An aspartate projects from a helix of the target, a bacterial YCII-related domain-containing protein, placing a negative charge beside a surface of hydrophobic loop residues and accessible backbone. The binder directed at this site is a 112-residue nanobody. All structures and effects described here are computed, not measured, and each comparison rests on how a predicted interface is rated.

Target sequence: MWYLVLSRPLVAREQMMGSLDDHLAWMRSQHDASNVLFSGPTADHSMGIYVIRATSREEAQTVADSDPFHSLGFRNYEMLDWEVHQVMGAGPFSSGEMAFRREMAGGAVT

Starting nanobody sequence: EVQLVESGGGLVQAGGSLRLSCVASGITISGSRTAWYRQPPGNERDWVATIFQGKLKYADSVKGRFTVSRDNAKNTLYLQMNSLEPEDTATYYCWDGKEDIWGQGTLVTVSS

Predicted starting complex, target first:
Amino acid sequence: MWYLVLSRPLVAREQMMGSLDDHLAWMRSQHDASNVLFSGPTADHSMGIYVIRATSREEAQTVADSDPFHSLGFRNYEMLDWEVHQVMGAGPFSSGEMAFRREMAGGAVT
Amino acid sequence: EVQLVESGGGLVQAGGSLRLSCVASGITISGSRTAWYRQPPGNERDWVATIFQGKLKYADSVKGRFTVSRDNAKNTLYLQMNSLEPEDTATYYCWDGKEDIWGQGTLVTVSS
């Protein structure tokens, strides 16, 4: 299951800057471990977004809670259980998977 | 109804101590990330301390002077503030990360 994390600041950006390196190192380790697939801020930098791969919501919450920005009280997050159906270019949604999903949905695609 | 209520604020002289309490109702805080924040007059909110899964974290400005703790039987979060300085003057808020809710705040004024 995929879990979409929407991370929002609880304090001004200046108060987080001392932990930025820890957060980036943490994020690198999560990508290396294949726990996080995509990560990055919104363009206006008002929010951080990342996608967790986990076997349960509880496991995904453990990952998100270990983010230094969350554990230090600089940010809080909302987590959505996300059913990823389509991915452009590559991944588990091949042409065959698309046909299967269309058949299961009565011929509709997304 | 889910609610956090802070108490224990007041006027104290520099070098003094205060203990803040945050009583939770409608939610069990023992499994939550819970924290203290403060907002100095005319300034933005600052993080103070967090307790989560038995781990305690503190802002550098309060480390060694403040202690966060939790009494799970009383569903209450505490902040023990020692060696208070005028810069600690602020409204103090407790926060629960599970429900993303804030208390109403308790004012601490540290006089020189």
């Amino acid at each position: 299951m995929w879990y979409l994390v929407l991370s929002r600041p609880l304090v001004a950006r200046e108060q987080m800057m001392g932990s930025l390196d820890d957060h980036l190192a943490w994020m690198r380790s999560q990508h290396d471990a294949s726990n996080v697939l995509f990560s990055g801020p919104t363009a206006d930098h008002s929010m951080g977004i990342y996608v967790i791969r986990a076997t349960s919501r509880e496991e995904a919450q453990t990952v998100a809670d270990s983010d230094p920005f969350h554990s230090l009280g600089f940010r809080n997050y909302e987590m959505l259980d996300w059913e990823v159906h389509q991915v452009m270019g590559a991944g588990p949604f091949s042409s065959g998977e698309m046909a299967f999903r269309r058949e299961m949905a009565g011929g509709a695609v997304t | 109804e889910v609610q956090l209520v802070e108490s224990g604020g007041g006027l104290v002289q520099a070098g003094g101590s205060l203990r803040l309490s945050c009583v939770a109702s409608g939610i069990t805080i023992s499994g939550s990330r819970t924290a203290w924040y403060r907002q100095p007059p005319g300034n933005e909110r600052d993080w103070v301390a967090t307790i989560f899964q038995g781990k305690l974290k503190y802002a550098d400005s309060v480390k060694g002077r403040f202690t966060v703790s939790r009494d799970n039987a009383k569903n209450t979060l505490y902040l023990q503030m020692n060696s208070l300085e005028p810069e600690d003057t602020a409204t103090y808020y407790c926060w629960d990360g599970k429900e993303d809710i804030w208390g109403q705040g308790t004012l601490v004024t540290v006089s020189s």

Residues are numbered sequentially along each chain, not by an antibody scheme. In the starting model, the nanobody's framework residues Tyr37, Arg45, Asp46 and Trp47 meet target Leu10, Val11, Gln15 and the stretch from Leu72 to Phe74. Its CDR1 and CDR2 loops reach the aspartate, Asp65, while CDR3 lies against target Leu10 and Asn76. Each design is made from and compared with the reference, the best design so far, which is initially the starting nanobody.

The first design combines R33T in CDR1 with D100H in CDR3. Binder Arg33 forms a salt bridge with target Asp65 and rests against His70, hydrogen bonding to its backbone, whereas binder Asp100 only grazes target Asn76. The modelled interface deteriorates sharply, and the nanobody can no longer be placed reliably. Loss of the arginine's contacts is a plausible cause, but this design cannot separate the two mutations.

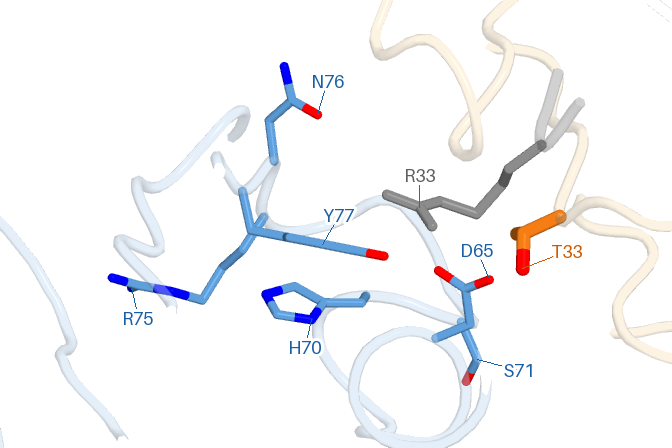
R33T is shown with target Asp65, His70 and Asn76, with the old side chain in gray, the new one in orange and target residues in blue. Only one of the repeated predictions is pictured each time, with dashes for its possible hydrogen bonds; the text counts only contacts that most of the models share.

F52W enlarges the CDR2 phenylalanine that lies against target Asp65. The result is a poorer predicted binder. Its position on the target is uncertain, so no contacts explain the loss, although the indole may be too large for the space beside the helix.

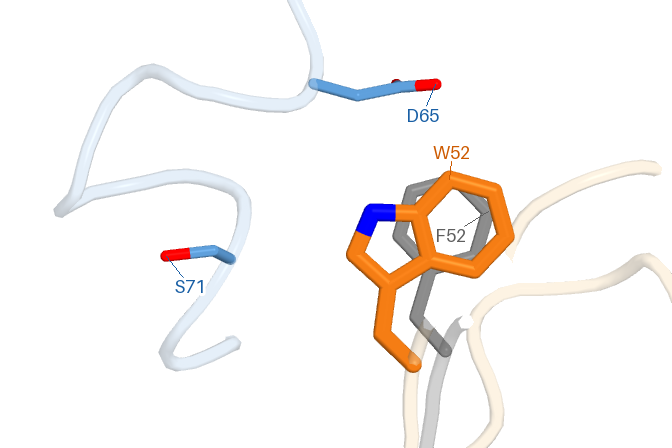
F52W is shown beside target Asp65 and Ser71.

R33T is next made alone, replacing the arginine that links target Asp65 and His70 while leaving binder Asp100 intact. This design comes out far behind in the prediction, with no dependable binding geometry. R33T is therefore sufficient for a large loss, probably because threonine has neither the charge nor the reach of arginine.

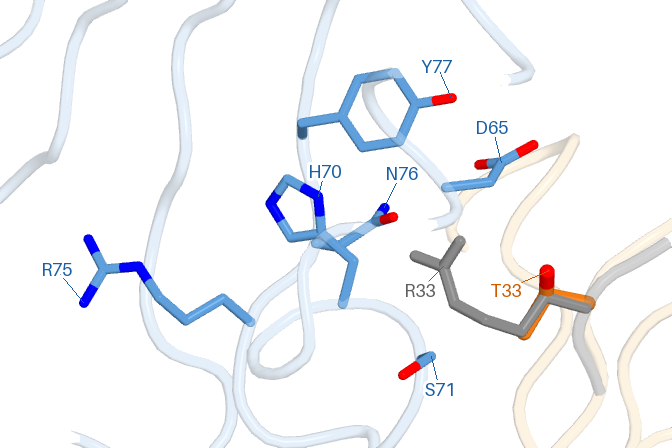
R33T is laid onto the earlier design's pose, near target Asp65, His70 and Asn76.

F52Y and W95F together alter two aromatic residues: Phe52, next to target Asp65, and Trp95 in CDR3, which contacts target Leu10 and Asn76. The modelled interface improves, and this design becomes the reference. Tyr52 adds a hydrogen bond to Asp65, Phe95 keeps the tryptophan's partners, and binder Asp100 and the backbone of binder Gly97 gain hydrogen bonds to Asn76. The hydroxyl suits a carboxylate, and the smaller ring may let CDR3 settle closer, but neither mutation can be credited alone.

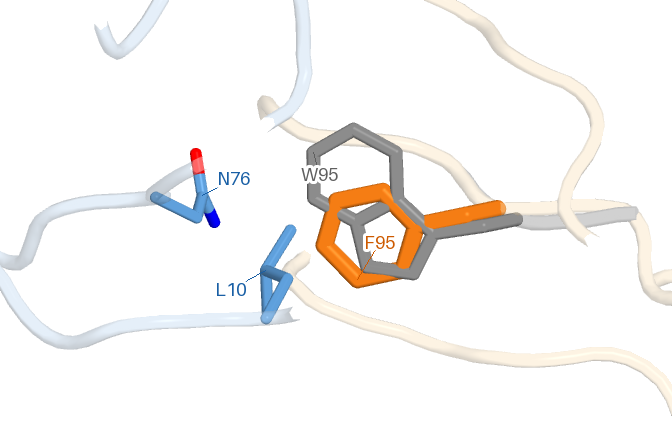
W95F is shown with target Leu10 and Asn76.

G97Y and D100H both change CDR3. In the reference, the Gly97 backbone and Asp100 hydrogen bond to target Asn76, and Asp100 also forms a salt bridge with target Arg8. The pair gives a much poorer predicted binder that finds no well-defined placement. Crowding by the tyrosine, loss of the negative charge, or both could be responsible.

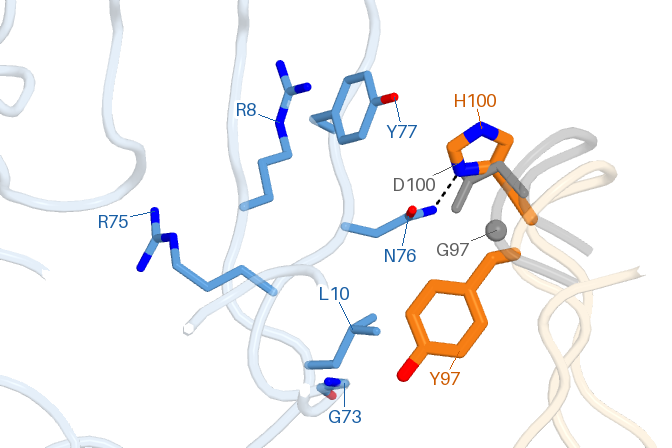
G97Y and D100H are shown among target residues including Arg8, Leu10 and Asn76.

F95L exchanges the ring that contacts target Leu10 and Asn76 for a branched aliphatic side chain. The modelled interface deteriorates greatly, leaving no trustworthy contacts to inspect. Hydrophobicity alone appears insufficient here, and a flat ring may fill the space in a way that leucine cannot.

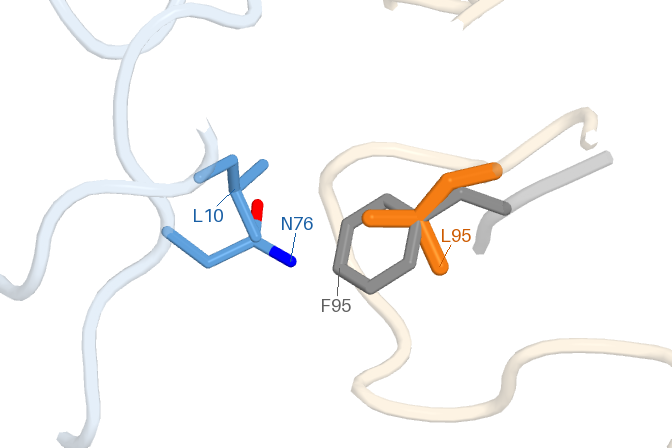
F95L is shown next to target Leu10 and Asn76.

Y52F with D100E removes the hydroxyl that bonds to target Asp65 and lengthens the acid that engages target Arg8 and Asn76. The design comes out about level in the prediction, and the reference is retained. Phe52 still lies against Asp65, while Glu100 loses the salt bridge and only brushes Asn76. Unless the mutations offset each other, these polar contacts seem to contribute little, which points indirectly to W95F as the source of the earlier gain.

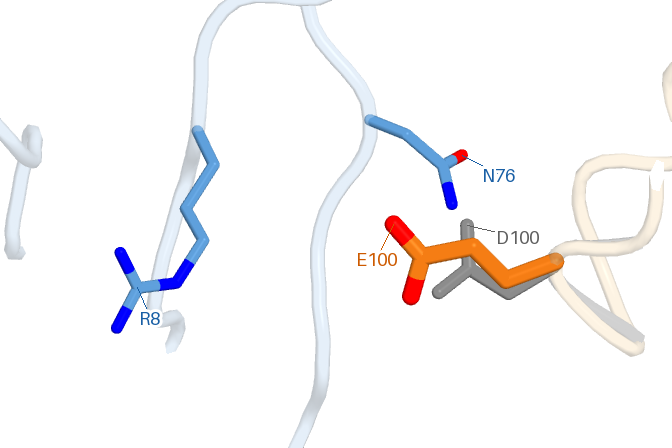
D100E is shown with target Arg8 and Asn76.

G97E adds an acidic side chain to the glycine whose backbone bonds to target Asn76. The design falls far behind in the prediction, and its docking is unresolved. The close backbone approach may leave no room for a side chain, or the loop may need a conformation that favors glycine.

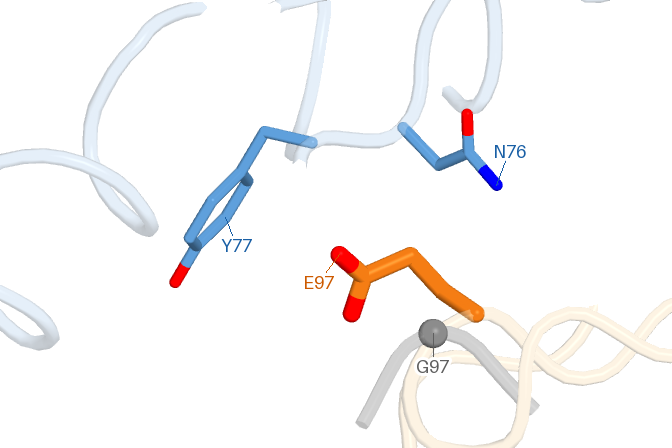
G97E is shown beside target Asn76 and Tyr77.

R33H replaces the arginine that, in the current reference, hydrogen bonds to target Asn76 as well as engaging Asp65 and His70. This is a much poorer predicted binder, without a settled orientation. Histidine is shorter and mostly neutral, so, like threonine, it probably cannot span these partners or complement the aspartate.

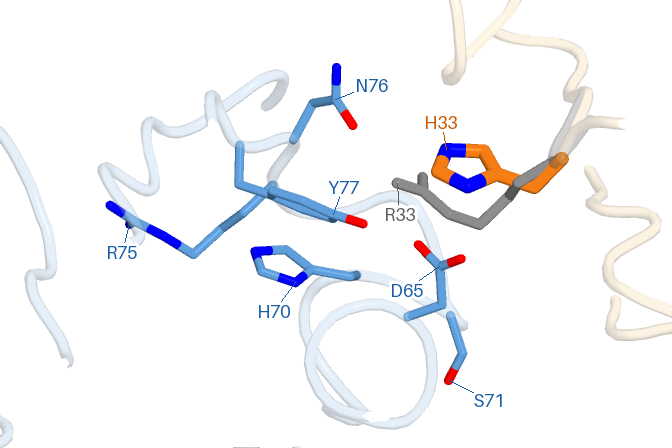
R33H is superimposed on the earlier design's pose, with target Asp65, His70 and Asn76.

G97W puts the largest side chain at the glycine that approaches target Asn76. The modelled interface deteriorates severely, and the complex takes no reliable form. Similar losses with an acid and an aromatic suggest a constraint of space or backbone shape more than one of charge.

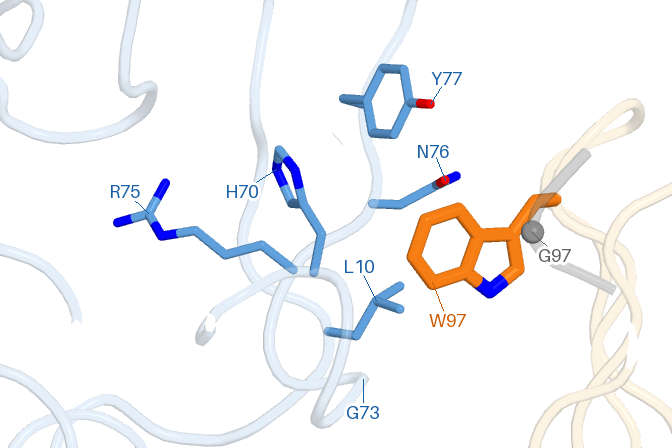
G97W is shown among target Leu10, His70, Gly73 and Asn76.

K57Y changes a CDR2 lysine that hydrogen bonds to target Ser71 and leans on Leu72. The design comes out ahead in the prediction and is carried forward as the reference. Tyr57 lies against both residues, and binder Thr50 gains a hydrogen bond to the Ser71 backbone, although the salt bridge from binder Asp100 to target Arg8 is lost. The ring probably covers this helical patch better than a flexible lysine does.

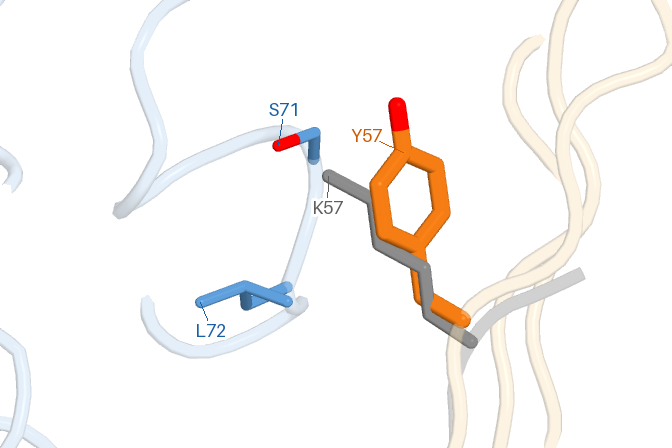
K57Y is shown with target Ser71 and Leu72.

Y52E substitutes an acid for the tyrosine that hydrogen bonds to target Asp65. The modelled interface deteriorates. Glu52 still touches Asp65 and makes a hydrogen bond to target Ser71, but repulsion between the neighboring carboxylates, along with loss of the ring, likely outweighs that bond.

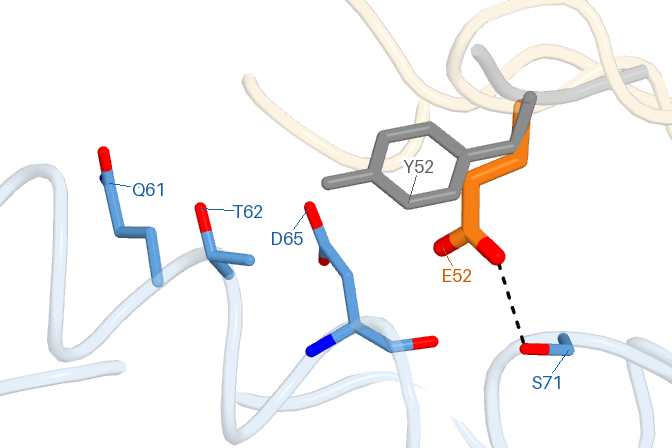
Y52E is shown near target Gln61, Thr62, Asp65 and Ser71.

T50H alters the CDR2 threonine that sits against target Ser71 and bonds to its backbone. A far poorer predicted binder results, with no clear fit to the target. The imidazole may be too bulky for this position and unable to reproduce the hydroxyl's bond.

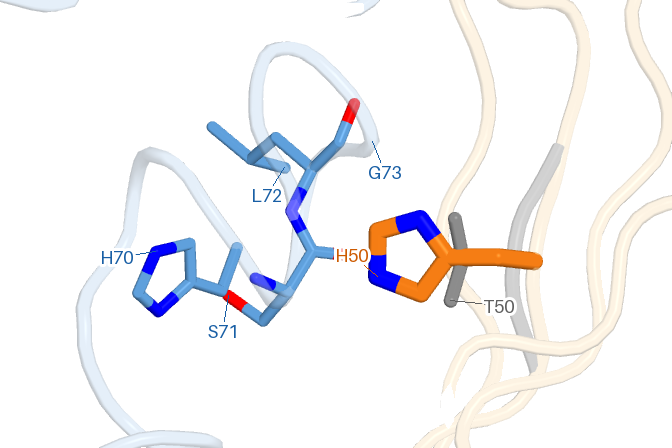
T50H is laid onto the earlier design's pose, beside target His70, Ser71, Leu72 and Gly73.

R33W and Y52N replace both binder residues that bond to target Asp65, including the arginine that also reaches His70 and Asn76. In the prediction this design comes out far behind, and its arrangement is uncertain. The loss is consistent with the other Arg33 replacements, though the share due to Asn52 is unknown.

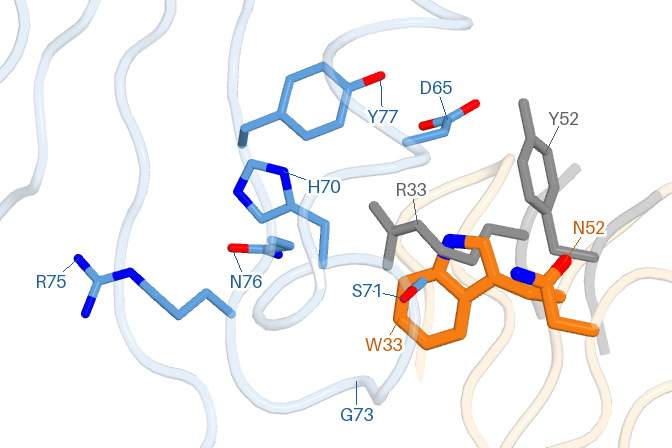
R33W and Y52N are shown with target Asp65, His70, Ser71 and Asn76.

K98H changes a CDR3 lysine that has no persistent contact with the target. The modelled interface improves, making this design the reference. His98 rests against target Asp65 and hydrogen bonds to it, joining binder Arg33 and Tyr52. The compact ring presumably holds a donor in place more readily than the mobile lysine does.

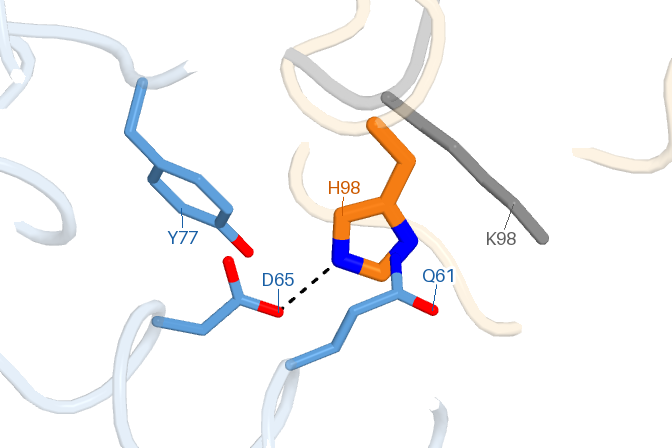
K98H is shown near target Gln61, Asp65 and Tyr77.

H98L swaps that histidine, with its bond to target Asp65, for a nonpolar residue of similar size. The design is a poorer predicted binder. Leu98 loses the Asp65 contact and only skims target Gln61, supporting the inference that this position benefits from a well-placed hydrogen bond donor.

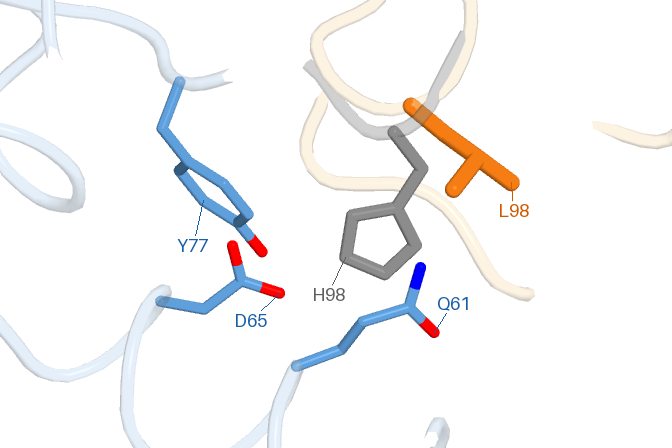
H98L is shown with target Gln61, Asp65 and Tyr77.

T50I keeps the branching of Thr50 but removes its hydroxyl, at the point where it bonds to the backbone of target Ser71. The modelled interface deteriorates sharply, and no credible placement emerges. As with histidine, added bulk and a lost hydrogen bond are both possible causes.

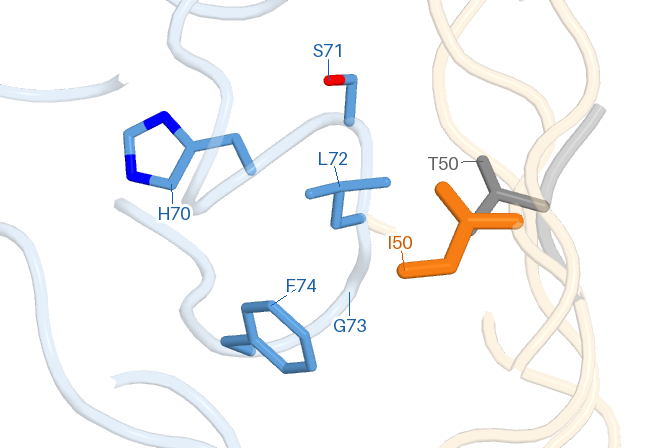
T50I is superimposed on the earlier design's pose, alongside target His70 through Phe74.

The best design overall carries F52Y, K57Y, W95F and K98H. It is a far better predicted binder than the starting nanobody, and its interface is modelled with confidence.

Final nanobody sequence: EVQLVESGGGLVQAGGSLRLSCVASGITISGSRTAWYRQPPGNERDWVATIYQGKLYYADSVKGRFTVSRDNAKNTLYLQMNSLEPEDTATYYCFDGHEDIWGQGTLVTVSS

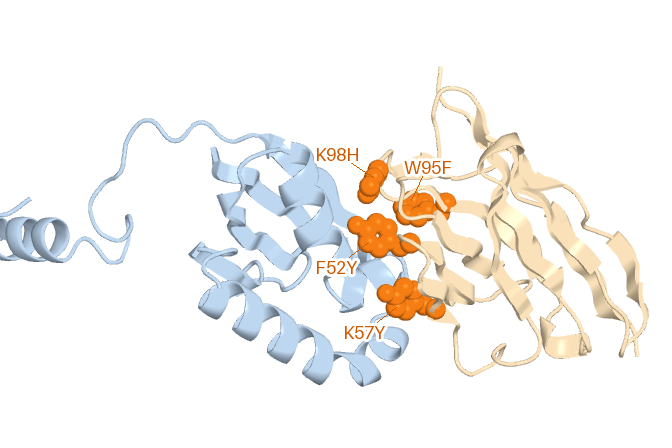
The whole final complex is shown with the target in pale blue, the binder in pale orange and the side chains that differ from the start as orange spheres.

Against this target, the predictions favor a binder that surrounds Asp65 with hydrogen bond donors: arginine at position 33 above all, histidine at 98 and tyrosine at 52, where phenylalanine also appears acceptable. They favor phenylalanine at 95 against target Leu10 and Asn76, and tyrosine at 57 over target Ser71 and Leu72. Close approaches suit small residues, namely glycine at 97 beside target Asn76 and threonine at 50 beside the Ser71 backbone. The framework contacts of binder Tyr37, Arg45, Asp46 and Trp47 are present in both the starting and final models but are untested, while the salt bridge from binder Asp100 seems dispensable. The predictions disfavor replacing Arg33, enlarging position 50 or 97, placing leucine at 95 or 98, and putting tryptophan or glutamate at 52, next to the target's aspartate.